Engineer: The target is a carboxypeptidase regulatory-like domain-containing protein from Gimesia, possibly just one domain: MMKSIIYFLAMGALLLTGCGSGAEKLPELSDATGTILLDGKPLAGAQVSFEPQITNSVKAKASFGSTDEQGKFKLRYNATTDGVIPGKQIVRVSKLSGTNEEPGEEILPDKYNTQSTLTAEVTKEGPNDFTFDLKSK

The starting design is an 82-residue minibinder: EKKIKLKIKLNDIPDEPIGNIFIGVDTEDDPILFLIRYKRDKKGKIKVFKLELFKNNKKIKKVSYSTKQDGDYLIIDVYIKE

Co-folded model of the target and the binder:
Amino acid sequence: MMKSIIYFLAMGALLLTGCGSGAEKLPELSDATGTILLDGKPLAGAQVSFEPQITNSVKAKASFGSTDEQGKFKLRYNATTDGVIPGKQIVRVSKLSGTNEEPGEEILPDKYNTQSTLTAEVTKEGPNDFTFDLKSK
Amino acid sequence: EKKIKLKIKLNDIPDEPIGNIFIGVDTEDDPILFLIRYKRDKKGKIKVFKLELFKNNKKIKKVSYSTKQDGDYLIIDVYIKE
Repeated sequence: MMKSIIYFLAMGALLLTGCGSGAEKLPELSDATGTILLDGKPLAGAQVSFEPQITNSVKAKASFGSTDEQGKFKLRYNATTDGVIPGKQIVRVSKLSGTNEEPGEEILPDKYNTQSTLTAEVTKEGPNDFTFDLKSK
Repeated sequence: EKKIKLKIKLNDIPDEPIGNIFIGVDTEDDPILFLIRYKRDKKGKIKVFKLELFKNNKKIKKVSYSTKQDGDYLIIDVYIKE
């Protein structure tokens, strides 16, 4: 017998139908960019998430990005909209070894992803540009 | 046995050909962090190839899941034994 059913997350704002009308349901967003280094060198192909730490009522949706050849990323709220919900964030960085056909294992220490201790503060006014210098250990 | 249903709007999933999604879910007990690793086929359709759950920074072990796409949503039914 099922005891708990927790559905849904994405939430946040909502979503709805009406396609274009869905854009009217977006929360306030601020632009945010940054750079990921690994042992002092740009880390390309890493995936970055910013998870807003809002304590009241609704768990806010994370924003995501990936790093280019210079280790730079720009955060997107969803596939069509840039930005991050302002406030304190837990930041997670992940990169798998291998190829798209045969993905390998996570190459970054857990303290940067599943057990992340990385944080950032995104302000409404900006600028929001962050550098995370990670260590491979 | 516990069941959790994740309903993820496709537009909220990164359009990278391979990637991951971290989702924190509040529960009546401790929060659970979902790590969802996915890849997209040539048509852009999503295949989840790994799902891991963490509570108090520890991986939850006996987990199984199934996925389906329903309209604009990716549905993931997650089953936790114990």

What does the site look like?

Analyst: It spans target strands carrying Q47, F64, R92 and S94, and loops carrying K61, P103, E106 and T114. The binder meets it mainly through strands 2 to 4 and the loop before strand 2. All structures and binding outcomes here are computed, not measured.

Engineer: What happens with G19P and L33F?

Analyst: Predicted affinity is much lower. On strand 3, F33 keeps leucine's contacts with target R92 and T114. On strand 2, P19 only grazes target Q47, as glycine does, but neighbouring I18 loses target N100 and P103. Proline may distort the strand, though neither substitution is isolated.

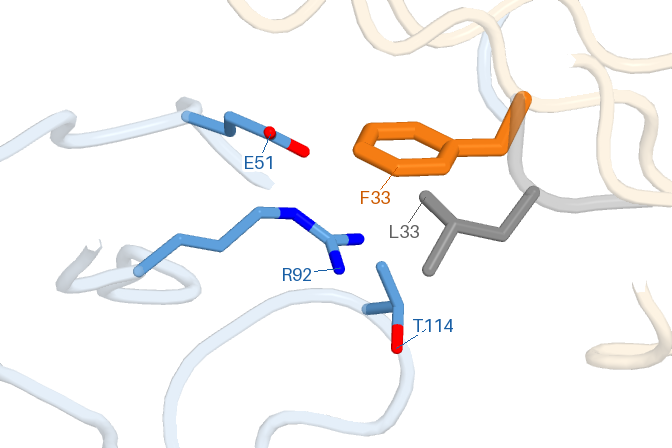
L33F beside target E51, R92 and T114, with the old side chain gray, the new one orange and target residues blue. Each close-up shows one of several predicted models, with close polar atoms joined by dashes; the text goes by what most predictions agree on, which may be fewer bonds.

Engineer: And F22W with I76V?

Analyst: The pair is predicted to be harmless, with no clear gain. On strand 2, tryptophan covers the same target residues as phenylalanine: R92, N113 and T114. Position 76, on strand 6, has no lasting target contact either way.

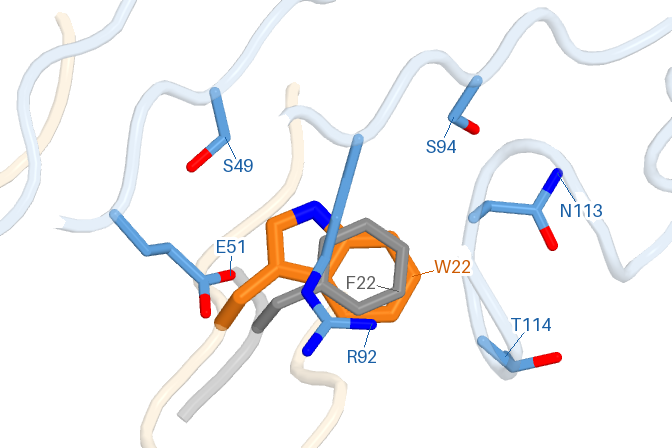
F22W with target S49, R92, N113 and T114.

Engineer: How about F22L and N57Y?

Analyst: They are expected to reduce affinity sharply. L22 retains only target R92, suggesting this patch needs a broad ring. In a binder loop, Y57 keeps the backbone hydrogen bond to target Q115 but stops packing against it, which may also matter.

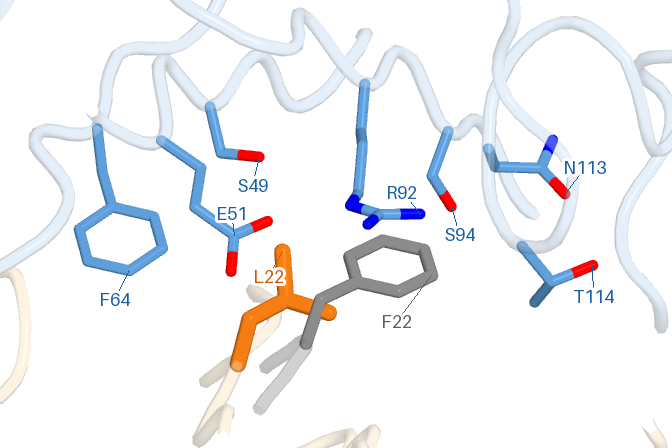
F22L with target R92, N113 and T114.

Engineer: What do D12N and R37K do?

Analyst: Predicted affinity is lower. On strand 3, R37 hydrogen-bonds to target S94, rests on L96 and forms a salt bridge with E106. Lysine holds none of these, perhaps because it lacks arginine's reach and forked tip. Loop residue 12, now uncharged, also moves from target K61 to M11.

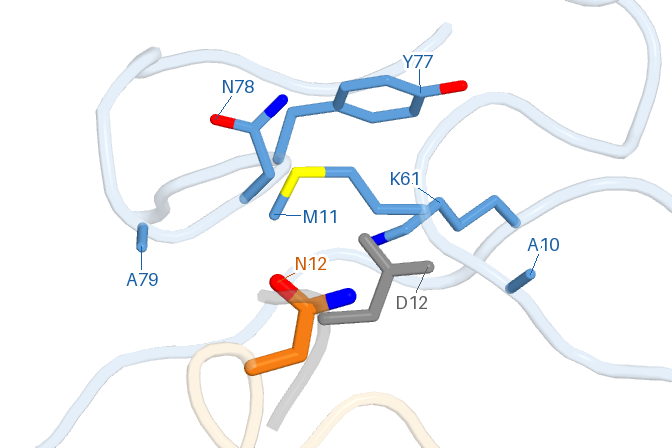
D12N with target M11, K61 and N78.

Engineer: How does the candidate with L51I and N57K fare?

Analyst: Predicted affinity is essentially unchanged. Position 51, on strand 4, makes no stable target contact. K57 preserves both the packing and the backbone hydrogen bond with target Q115, so asparagine seems dispensable.

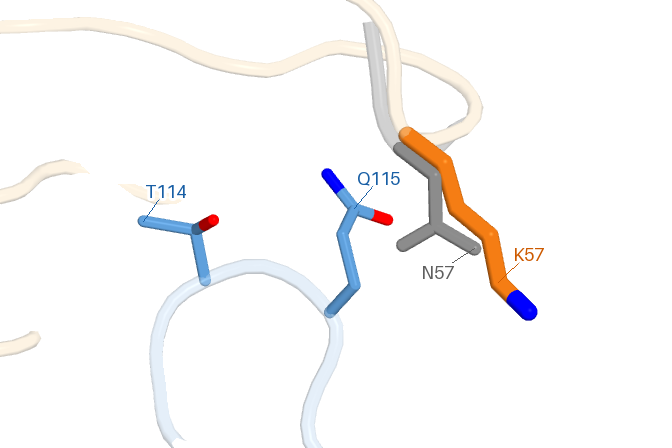
N57K with target T114 and Q115.

Engineer: What about D12Q and L33Q?

Analyst: This pair is predicted to be very harmful. The binder cannot be placed reliably, so the new contacts are unknown. Removing a negative charge beside target K61, or making the hydrophobic contact with R92 and T114 polar, could be responsible.

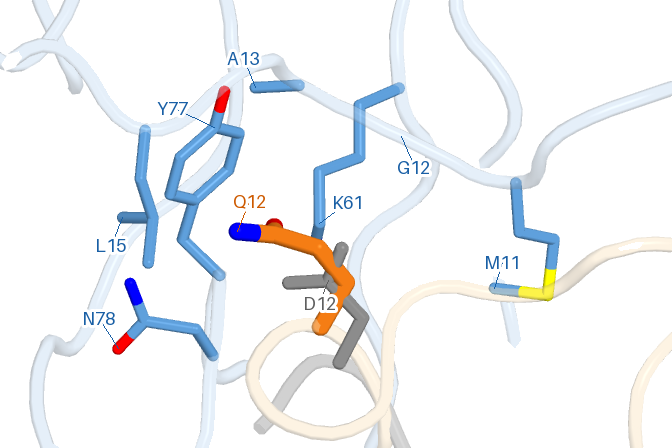
D12Q with target M11, K61 and N78.

Engineer: And P17T with F54T?

Analyst: They are expected to reduce affinity. Loop residue T17 rests more closely on target N100 than proline does, but on strand 4, T54 hardly reaches target T114, which phenylalanine packs against. Losing the ring plausibly outweighs the gain, although proline's rigidity goes too.

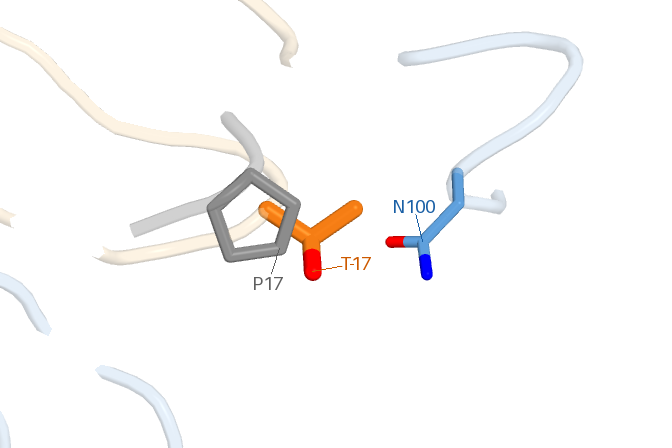
P17T with target N100.

Engineer: What comes of G24T and F54H?

Analyst: Predicted affinity is higher, and this candidate becomes the running best. On strand 2, G24 only brushes target L9 and K59, whereas threonine offers a hydroxyl and hydrogen-bonds to target E51. H54 keeps a ring against target T114. Binder F22 loses T114 and K39 loses its bond to target E101, so the new hydrogen bond may compensate, but the pair shares the credit.

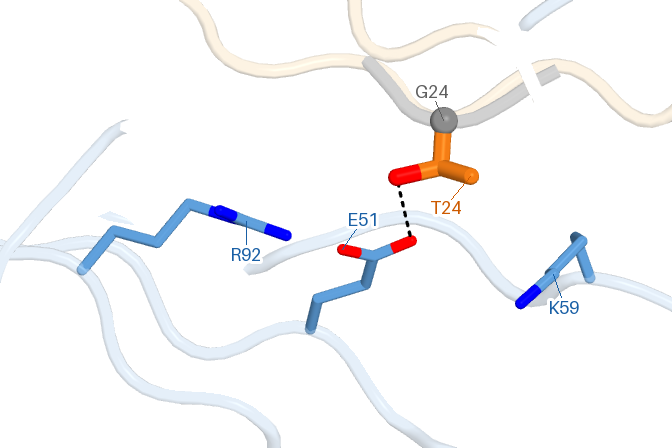
G24T with target E51, K59 and R92.

Engineer: On that background, what do E1D and K5R do?

Analyst: They are predicted to be harmless, and the running best stays. The binder's first residue still just skims target M2 and K3. On strand 1, R5 trades packing on target I6 for packing on Y7 and a backbone hydrogen bond with F8, without evident benefit.

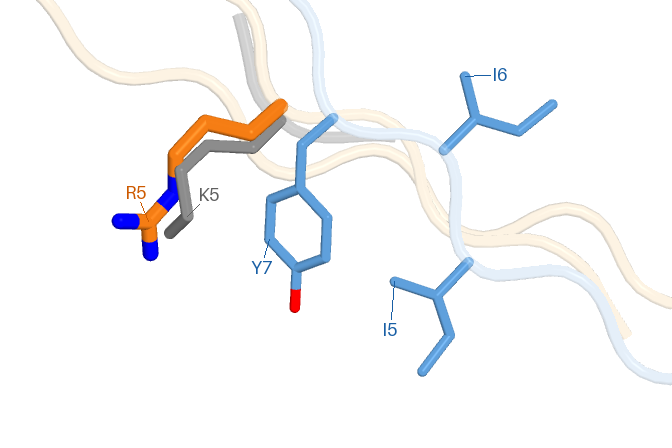
K5R with target I5, I6 and Y7.

Engineer: And K5Y with E16M?

Analyst: Predicted affinity is lower. Y5 makes only glancing contact with target I6 to F8. In the loop, methionine lies against target Q47 and S66 but loses glutamate's hydrogen bond to S66, and binder D15 loses its salt bridge with target R76. The loop's polar contacts may be worth more than the added packing.

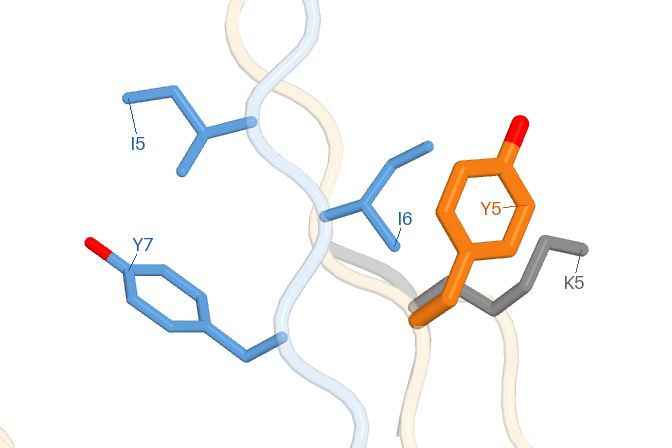
K5Y with target I5, I6 and Y7.

Engineer: How do G19Y and L33Y fare?

Analyst: They are expected to reduce affinity greatly. Y19 gains packing on target Q47 and F64, while Y33 hydrogen-bonds to the target's T114 backbone but leaves R92. The bonds from binder D15 to target R76 and from binder R37 to target S94 disappear. The added bulk may displace the binder.

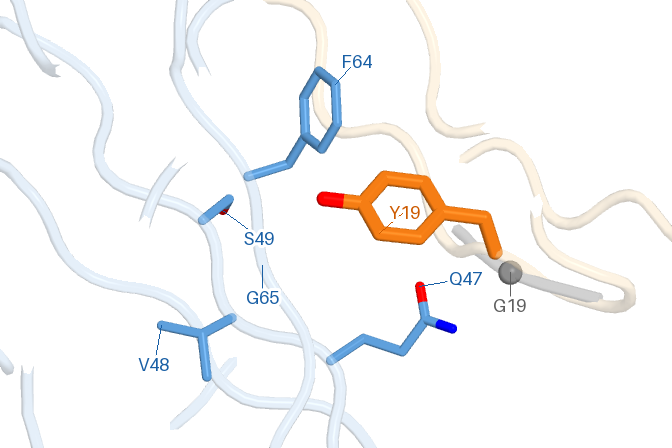
G19Y with target Q47, S49 and F64.

Engineer: What about K9W and F22Y?

Analyst: The pair is predicted to be harmful. On strand 1, W9 exchanges a salt bridge with target E24 for contact with G12. Y22 keeps target R92 but loses S94 and N113, so a ring alone does not secure this patch. Either loss could explain the outcome.

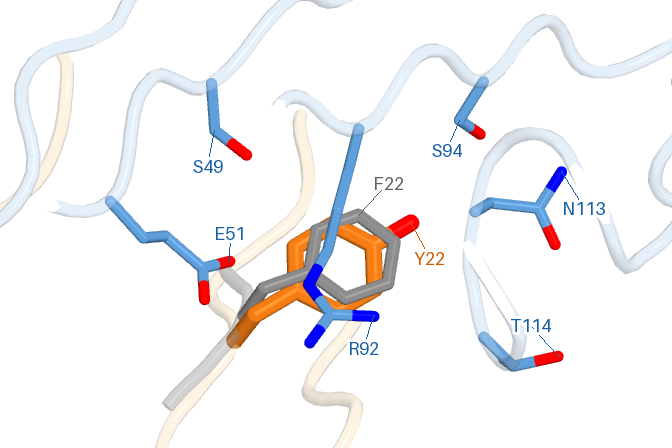
F22Y with target R92, S94 and N113.

Engineer: And I18V with F22W?

Analyst: They are expected to enhance affinity, and both join the running best. On strand 2, the smaller V18 still packs against target N100 and P103. W22 spreads over target S49, R92, N113 and T114 and hydrogen-bonds to Q47, which phenylalanine's side chain cannot do. Binder K39 regains target E101, while R37 loses its bond to target S94. Since F22W with I76V shows no gain on the starting design, the benefit may depend on V18 or the substitutions at 24 and 54.

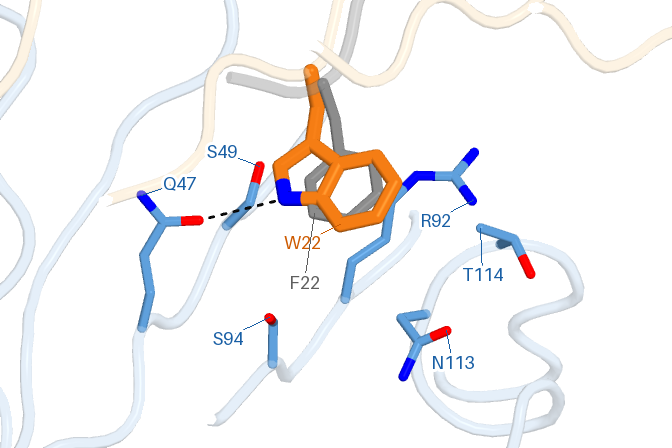
F22W with target Q47, S49, R92, N113 and T114.

Engineer: What happens with R37W and F49M?

Analyst: Predicted affinity is far lower. W37 still rests on target L96 but cannot form the salt bridge with E106. On strand 4, M49 gives up phenylalanine's packing on target P103 and scarcely reaches E101. Both charge pairing and ring-on-proline packing are lost, and their costs cannot be separated.

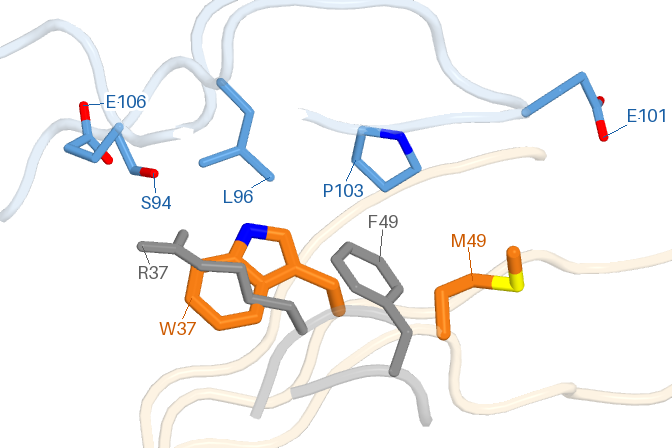
R37W and F49M with target L96, E101, P103 and E106.

Engineer: How about N20Q and L33V?

Analyst: They are predicted to be harmful. On strand 2, the longer Q20 reaches target L96 and keeps its bond to S94 and its backbone bond to Q47, but loses the side-chain bond to Q47. Binder W22 loses that partner too. The shorter V33 leaves target T114 and only grazes R92. Side-chain length may matter at both positions.

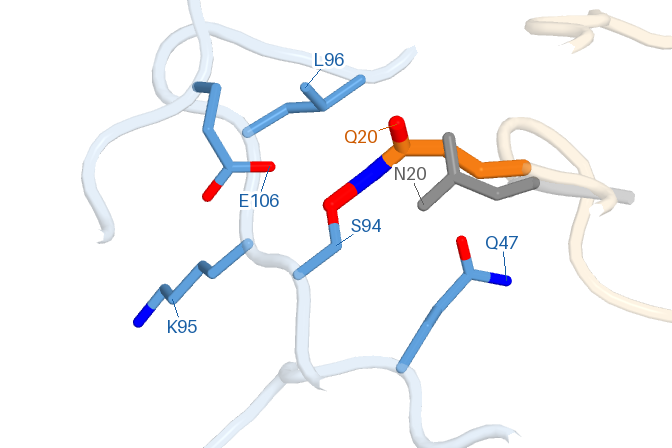
N20Q with target Q47, S94 and L96.

Engineer: And K2R with D26P?

Analyst: Predicted affinity is about the same, so neither is kept. On strand 1, R2 gains only a faint contact with target K3. Loop position 26 swaps a marginal contact with target K59 for one with Y7. Both appear peripheral.

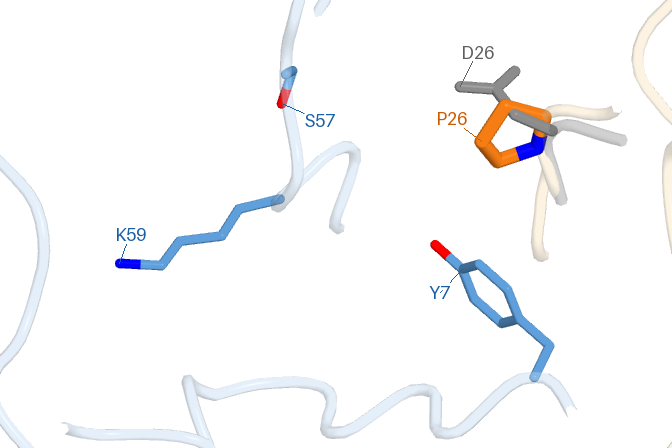
D26P with target Y7, S57 and K59.

Engineer: Which design is best overall?

Analyst: The one carrying I18V, F22W, G24T and F54H. Its predicted affinity is much higher than the starting design's, and its interface is confidently modelled.

Its sequence is: EKKIKLKIKLNDIPDEPVGNIWITVDTEDDPILFLIRYKRDKKGKIKVFKLELHKNNKKIKKVSYSTKQDGDYLIIDVYIKE

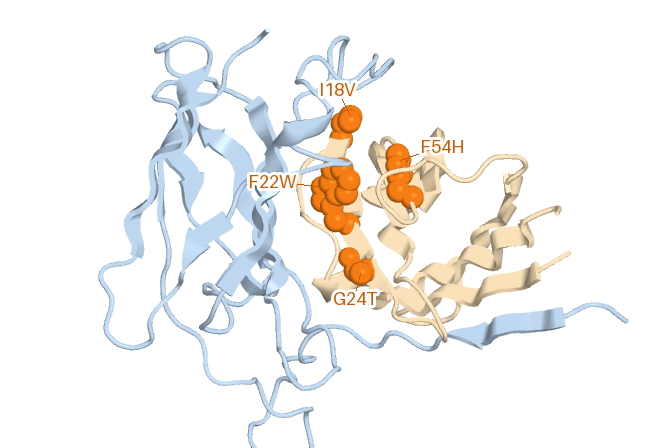
The final complex, with the target pale blue, the binder pale orange and side chains that differ from the start as orange spheres.

Engineer: What does this target want from a binder?

Analyst: The predictions favor a strand 2 that combines packing with hydrogen bonds: a branched hydrophobic residue at 18 against target N100 and P103, asparagine at 20 for Q47 and S94, tryptophan at 22 across R92, N113 and T114, and threonine at 24 for E51.

Around it, they favor leucine at 33 against target R92 and T114, and rings at 49 and 54 against P103 and T114. Binder K9, D12, R37 and K50 pair with opposite charges on target E24, K61, E106 and E105, while binder E16 hydrogen-bonds to target S66.

They argue against proline or bulk in place of binder G19, replacing L33 or R37, leucine or tyrosine at 22, and giving up polar contacts for packing. Because the substitutions come in pairs, these preferences for individual positions remain inferences.